# A minibinder for ribosomal protein uL13

The binder covers a largely helical face of large ribosomal subunit protein uL13 from a Planctomycetota bacterium. Leucines and valines make the middle of this surface greasy, while arginines and lysines line its edges.

Target sequence: MHQTTFTHPSKIQRGWYQASAKGQVLGRLATRVAKALMGRTKADWTPHVDNGDFVVVTDADKVEVTGNKLETHIYRFHSGYFGGLTLMPLGKLKEKNPERVIELAVKRMLPKTVQGRHQLKRLKVYKGATHPHTGTKPAQLP

Starting binder, 69 residues: DVYEIIIKKLIILYELLENENFEEFEKKAEGLKKFLEEMEKKYGSSEDMDLFFILYELLKDEYEKKKHQ

In silico complex, binder last:
């Protein structure tokens, strides 16, 4: 008589998390996101099994960048001494594609492996407050 | 200092892109990438180094977009 075990040891179930980037420091947000993508938030995490979850990040345009030292260097270099030119060109890059900023920050926190690339693909980043994944009922990112 | 050198190189890349000088952009972008990799290897990772790589990648993304318009 064959007994069917209730446990399916090779089956991985992936959850969904969400977080707003509004008022969040980029590096801290990226670390929290990366941990969830890697599955490091789970008690059964192991380094060779990709048990990571999906993460939705909203309000990407409102993420806060740390590095007052960096902003100070840019300001001193371009502080209006250039004939009325007071542009912060590096800040313009951030404003143009804030989703990509968060993606790149998270990418740097993930392994540079095939598994890491798969984990990054589970990240969904949105500029505004809305996203198309409401049916997944994502939990608050811890 | 090294931060000022990196910032200056990033701004030069931005200006080359605005002037659509793609040939010079390619040359200087490859140089900056190698410099950033050397600095990270020599001095280790940091929040500021991560930002520099992110800014570099944003410039490369915009370059690819403009070059193929």
């Amino acid at each position: 008589m064959h007994q069917t075990t209730f446990t399916h040891p090779s089956k991985i179930q992936r959850g969904w998390y969400q977080a707003s980037a509004k008022g969040q420091v980029l590096g801290r947000l990226a670390t929290r996101v990366a941990k969830a993508l890697m599955g490091r938030t789970k008690a059964d995490w192991t380094p060779h099994v990709d048990n990571g979850d999906f993460v939705v990040v909203t309000d990407a345009d409102k993420v806060e960048v740390t590095g007052n030292k960096l902003e100070t260097h840019i300001y001193r270099f371009h502080s209006g001494y250039f004939g009325g030119l007071t542009l912060m060109p590096l800040g313009k890059l951030k404003e143009k594609n804030p989703e990509r900023v968060i993606e790149l920050a998270v990418k740097r926190m993930l392994p540079k492996t095939v598994q890491g690339r798969h984990q990054l693909k589970r990240l969904k980043v949105y500029k505004g407050a809305t996203h198309p994944h409401t049916g997944t009922k994502p939990a608050q990112l811890p | 200092d090294v931060y000022e050198i990196i910032i200056k190189k990033l701004i030069i890349l931005y200006e080359l892109l605005e002037n659509e000088n793609f040939e010079e952009f390619e040359k200087k972008a490859e140089g900056l990438k190698k410099f950033l990799e050397e600095m990270e290897k020599k001095y280790g990772s940091s929040e500021d180094m991560d930002l520099f790589f992110i800014l570099y990648e944003l410039l490369k993304d915009e370059y690819e977009k403009k070059k193929h318009q």

Every structure and outcome here comes from computation, and no affinity has been measured. Each mutant is compared with the parent sequence, meaning the best design up to that point.

## The target's Leu70 patch and flanking arginines

Binder Ile7 grazes target Leu70 and Ile74, and binder Leu51 rests on target Val65. Before I order I7L with L51P, do they hurt binding?

Yes, binding is predicted to suffer. Leu7 packs against target Leu70 and Phe77, while Pro51 trades Val65 for Leu70. A proline may strain the binder's helix 3, though the two changes cannot be judged separately.

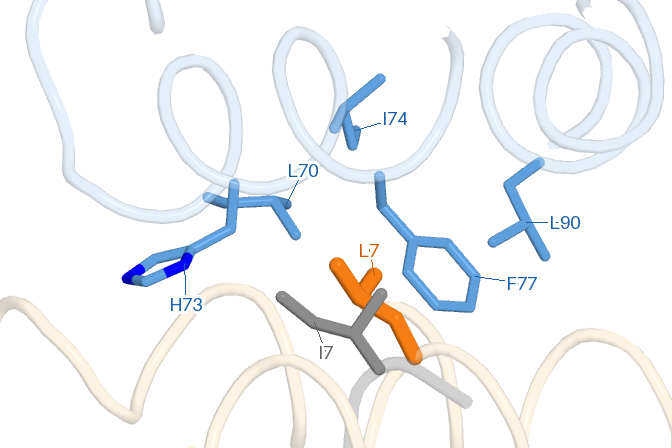
I7L near target Leu70, Ile74 and Phe77, with the old side chain gray, the new one orange and target residues blue. The close-ups each come from a single predicted structure, whose polar contacts are dashed; the discussion ignores those that don't recur across predictions.

Binder Glu47 hydrogen-bonds to target Thr66, and binder Phe53 lies against target Arg108. What is the expected effect of E47P with F53L?

They are expected to diminish binding. Pro47 makes no lasting contact. Leu53 still meets Arg108, but binder Asp50 stops packing there. A flat ring may support the arginine better than leucine does.

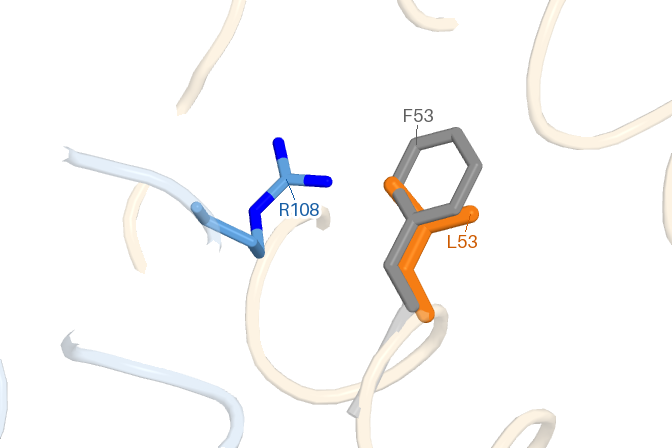
F53L beside target Arg108.

Binder Ile7 only brushes the target, whereas binder Asp61 forms a salt bridge with target Arg100. Would I7H with D61P loosen the binder's grip?

Yes, the predicted grip is much weaker. His7 packs on target Ile74 and Thr86 and hydrogen-bonds to the Thr86 backbone, but Pro61 loses hold of the target. The missing charge pair and a proline within the helix probably outweigh that new bond.

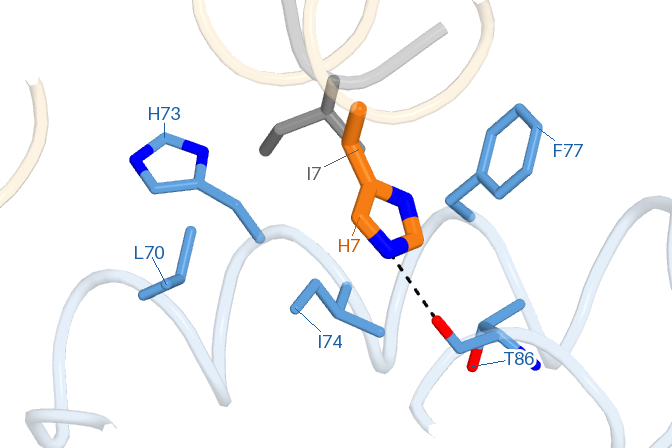
I7H among target Leu70, His73, Ile74, Phe77 and Thr86.

Binder Asp61 pairs with target Arg100, and binder Lys65 has no regular partner. Is binding harmed by D61W with K65E?

Yes, it is predicted to suffer badly. Trp61 settles on target Asn97, Glu65 finds no partner, and binder Tyr14 leaves target Pro89. Bulk seems a poor substitute for a negative charge facing the arginine.

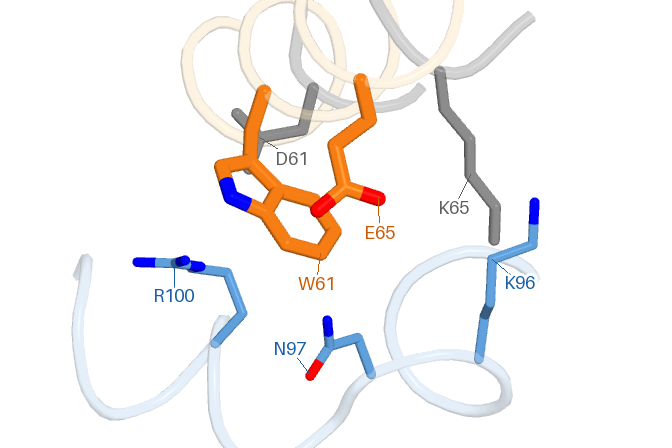
D61W and K65E with target Lys96, Asn97 and Arg100.

Binder Ile7 skims target Leu70 and Ile74, and binder Phe52 packs on that same leucine. In brief, what should I expect from I7T with F52W?

Expect weaker binding. Thr7 meets target Phe77, while Trp52 has no stable contact. The larger ring may not fit beside Leu70, although the change at position 7 could also be responsible.

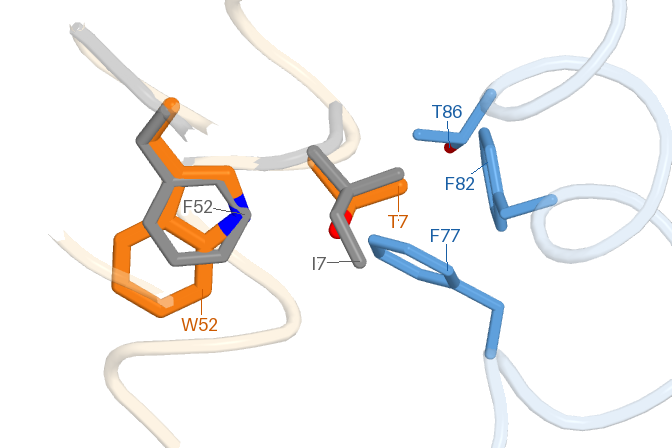
I7T and F52W with target Phe77, Phe82 and Thr86, the old binder overlaid on the new pose.

## The target's Arg108, Arg100 and nearby leucines

Binder Glu40 makes a salt bridge to target Arg108, which binder Phe53 also touches. Would E40I with F53L weaken the hold?

Yes, sharply, according to the prediction. Leu53 stays on the arginine, but Ile40 loses contact. This drop exceeds that of the earlier F53L mutant, which suggests that the acid at position 40 matters.

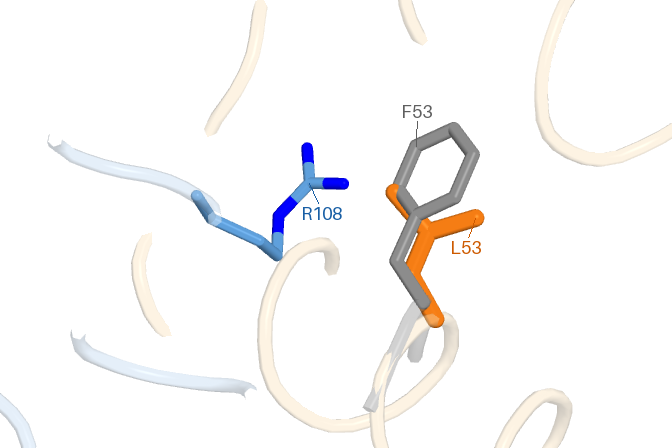
F53L next to target Arg108.

Binder Tyr14 covers target Pro89 and Leu93, and binder Asp61 pairs with target Arg100. Before Y14Q with D61K goes on the order sheet, does it hurt binding?

Yes, predicted binding falls steeply, and the mutant cannot be placed reliably on the target. Its contacts are therefore unknown. Plausibly, lysine repels Arg100 while glutamine gives up the ring's hydrophobic cover.

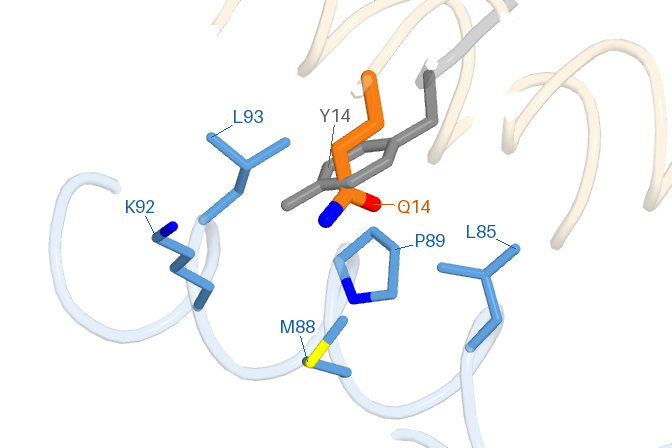
Y14Q with target Met88, Pro89, Lys92 and Leu93.

Binder Asp1 just reaches target His73, and binder Leu59 sits on target Leu93. How are D1T and L59F expected to affect binding?

They are expected to reduce it. Thr1 has no steady partner, Phe59 spans target Pro89 and Leu93, and binder Ile11 gains target Phe82. The added packing leaves the decline unexplained.

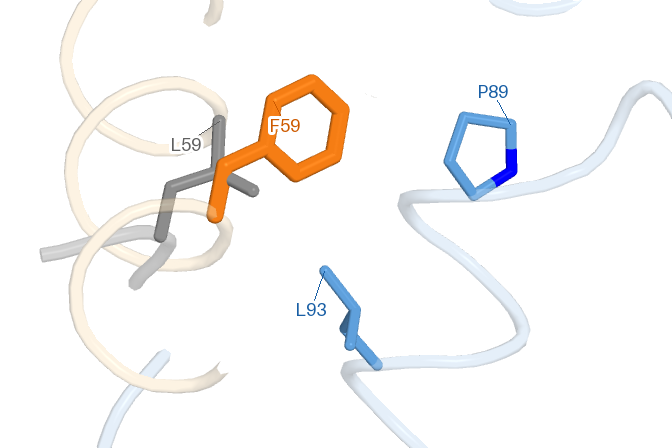
L59F against target Pro89 and Leu93.

Binder Leu55 packs on target Leu90, and binder Glu57 on target Leu104. Would the L55K and E57P mutant hold the target less well?

Yes, far less well in the prediction, which gives no trustworthy pose. A charge facing the greasy patch and a proline midway along helix 3 could each disrupt the main binding surface.

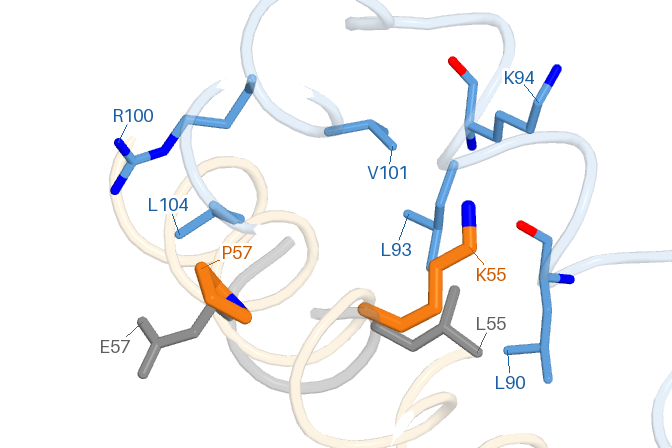
L55K and E57P near target Leu90, Leu93, Val101 and Leu104, the mutant overlaid on the parent's pose.

Binder Leu51 contacts target Val65, and binder Asp61 bridges to target Arg100. Does binding suffer with L51M and D61Q?

Yes, it is predicted to weaken. Met51 reaches both Val65 and Leu70 on the target, but Gln61 only skims Arg100, and binder Leu58 leaves target Val101. Even a polar replacement apparently cannot stand in for the acid, though Met51 may share the blame.

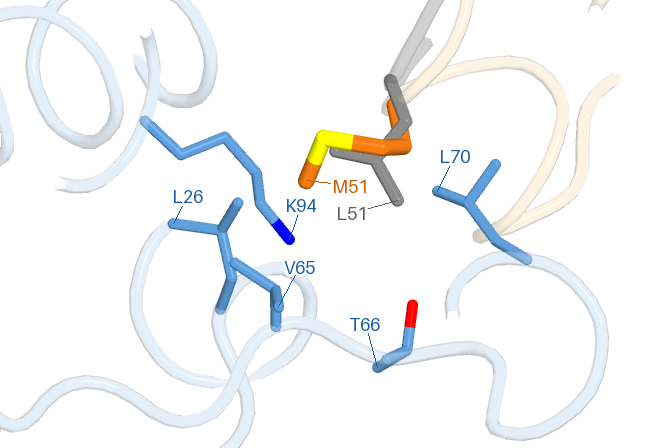
L51M with target Val65, Thr66 and Leu70.

## Binder helix 1 and the rim of the site

Binder Ile11 grazes target Pro89, while binder Glu62 packs and forms a salt bridge with target Lys96. What is the short forecast for I11L with E62Q?

They are expected to enhance binding, and this mutant becomes the parent sequence. Leu11 nestles against target Thr86, Leu87 and Leu90, while Gln62 gives up the bridge and brushes target Leu93. Binder Asp48 now packs on target Lys69 and hydrogen-bonds to the Leu70 backbone. Better seating may more than repay the lost charge pair, but neither change is tested alone.

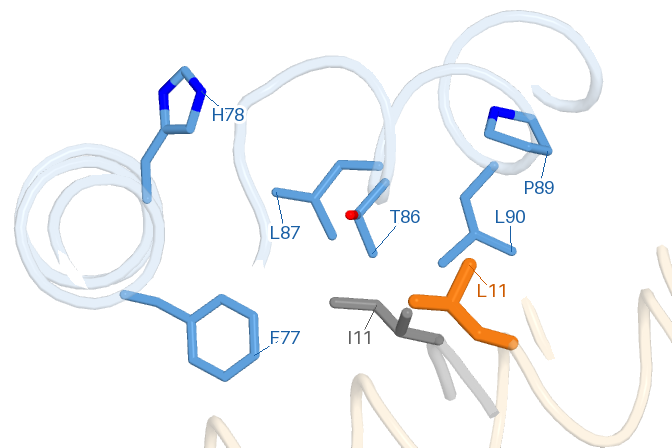
I11L among target Thr86, Leu87, Pro89 and Leu90.

Binder Asp48 holds target Lys69 and Leu70, and binder Asp50 has a salt bridge to target Arg108. Would D48E with D50N hurt the grip?

Yes, the modelled grip weakens. Glu48 touches Leu70 but loses the backbone hydrogen bond, and Asn50 keeps a hydrogen bond to Arg108 without the charge pairing. Length seems to matter at one position and charge at the other.

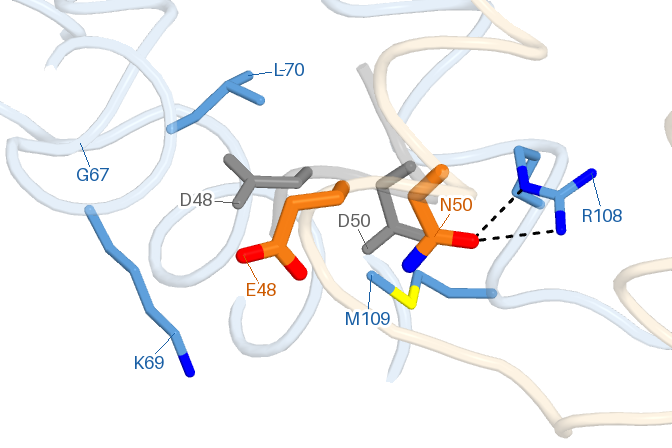
D48E and D50N with target Lys69, Leu70 and Arg108.

Binder Asp1 now hydrogen-bonds to target His73, and binder Glu40 still pairs with target Arg108. If I order D1E with E40F, is binding harmed?

Yes, the predicted loss is large. Glu1 drifts free, Phe40 hardly reaches the arginine, and binder Asp48 loses its backbone bond. As with E40I, removing the acid is a likely cause.

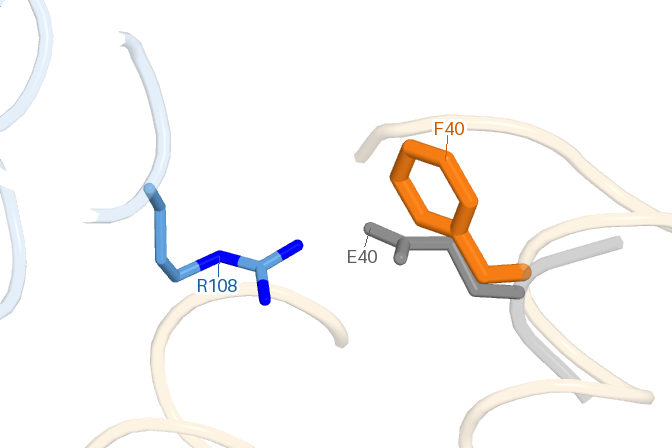
E40F near target Arg108.

Binder Glu40 bridges to target Arg108, and binder Ile54 fits against target Val101, Leu104 and Ala105. What effect is expected from E40T with I54W?

Binding is expected to diminish greatly, and no dependable pose emerges. Threonine cannot supply the charge, and tryptophan is probably too large for the space isoleucine fills.

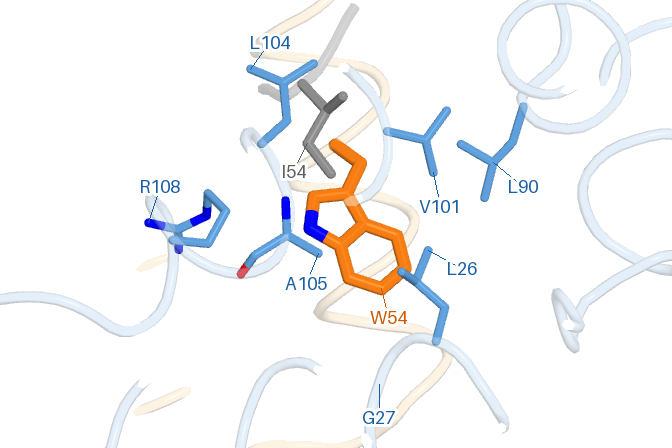
I54W with target Val101, Leu104, Ala105 and Arg108.

Binder Lys8 lies along target Phe77 and Phe82, and binder Leu10 touches target Leu90. Would K8R with L10M cost the binder its grip?

The prediction is a much weaker grip. Neither new side chain keeps a stable contact, and binder Asp1, Tyr3 and Asp48 each lose an interaction. Helix 1 may sit differently, though this mutant alone cannot show which change is responsible.

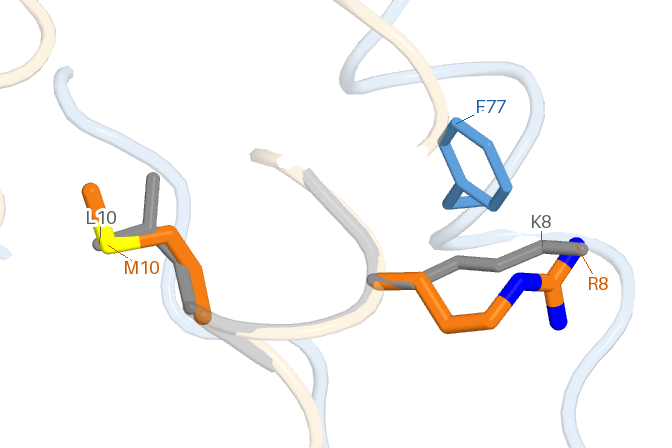
K8R and L10M with target Phe77, the old binder overlaid on the new pose.

Binder Asp1 bonds to target His73, and binder Lys8 rests on target Phe77 and Phe82. Does pairing D1S with K8R hurt binding?

No, the prediction is essentially neutral, and the parent sequence stays. Both new residues lose their partners, so those contacts appear dispensable. Since K8R is tolerated here, L10M is the likelier cause of the previous drop.

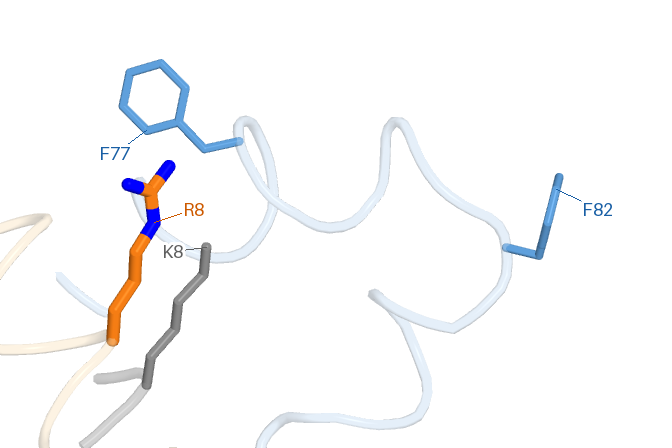
K8R beside target Phe77 and Phe82.

## The start of binder helix 3

In the parent sequence, binder Glu47 only brushes target Thr66 and Gly67, and binder Phe52 packs on target Leu70. What should I expect of E47P with F52S?

Expect stronger binding, and this mutant becomes the parent sequence. Pro47 keeps the same light touch, while Ser52 just grazes Leu70. The contacts do not explain the gain. Proline often suits a helix's first turn, and a small serine may let the helix settle closer. E47P fared worse alongside F53L in the starting design, so its value may depend on its surroundings.

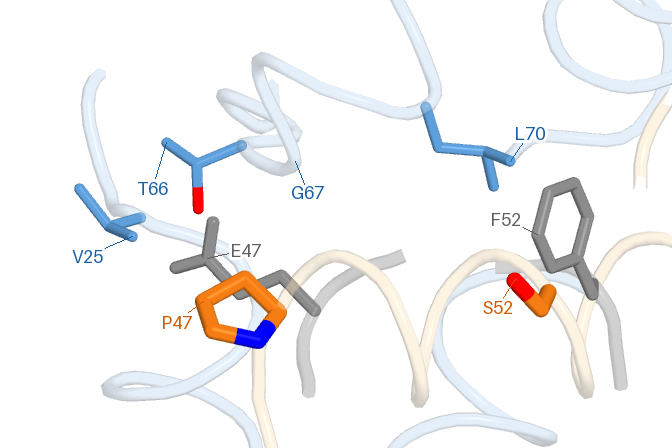
E47P and F52S with target Thr66, Gly67 and Leu70.

Binder Pro47 lightly touches target Thr66 and Gly67, as binder Ser52 does target Leu70. Would P47N with S52L weaken the hold?

Yes, the predicted hold is far weaker. Asn47 makes no lasting contact, and Leu52 still only skims Leu70. Binder Leu10 and Leu11 both leave target Leu90, suggesting that changes here can unseat helix 1.

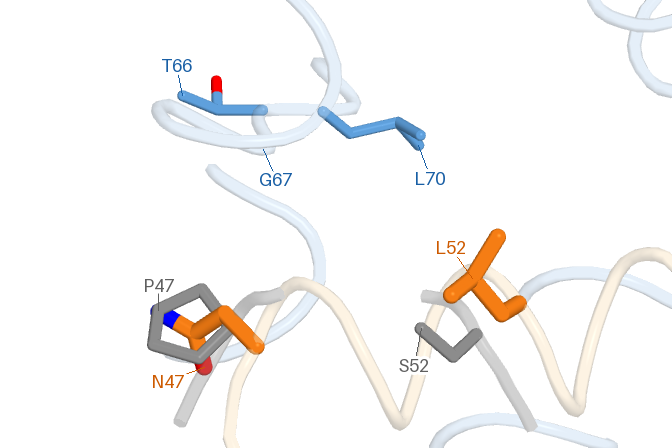
P47N and S52L with target Thr66, Gly67 and Leu70.

## What this target wants

The best design carries I11L, E62Q, E47P and F52S. It is predicted to bind far better than the starting binder, with a confidently modelled interface.

Final sequence: DVYEIIIKKLLILYELLENENFEEFEKKAEGLKKFLEEMEKKYGSSPDMDLSFILYELLKDQYEKKKHQ

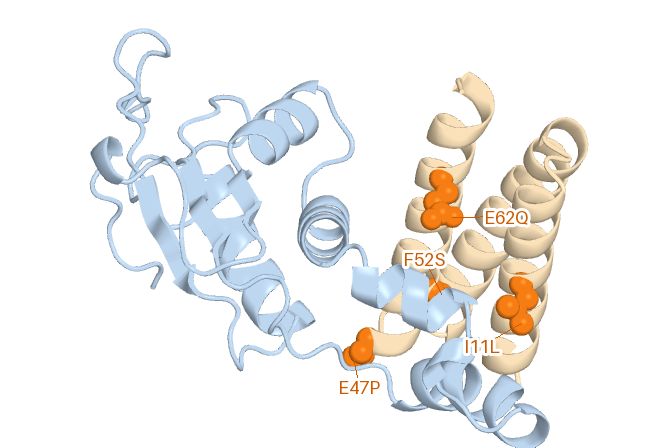
The whole final complex, with the target pale blue, the binder pale orange and side chains that differ from the start as orange spheres.

The predictions favor a hydrophobic center built from moderately sized side chains. Binder Ile54 and Leu58 cover the target's surface around Leu104, with binder Leu51, Leu55 and Leu59 alongside. From helix 1, Leu10, Leu11 and Tyr14 cover the target's Pro89 and Leu90 patch.

Around that center, they favor acids at binder positions 40 and 50 for target Arg108, with Phe53 beside them, and at 61 for target Arg100. A short aspartate at binder position 48 reaches the backbone of target Asn68, Lys69 and Leu70. Proline at 47 paired with serine at 52 is also favored, while the binder's contacts with target Lys96 and Phe82 appear optional.

The predictions argue against removing the acids that face the arginines, putting charge or tryptophan into the hydrophobic center, and placing proline beyond the first turn of helix 3. Because every mutant carries two changes, these preferences for individual positions remain inferences.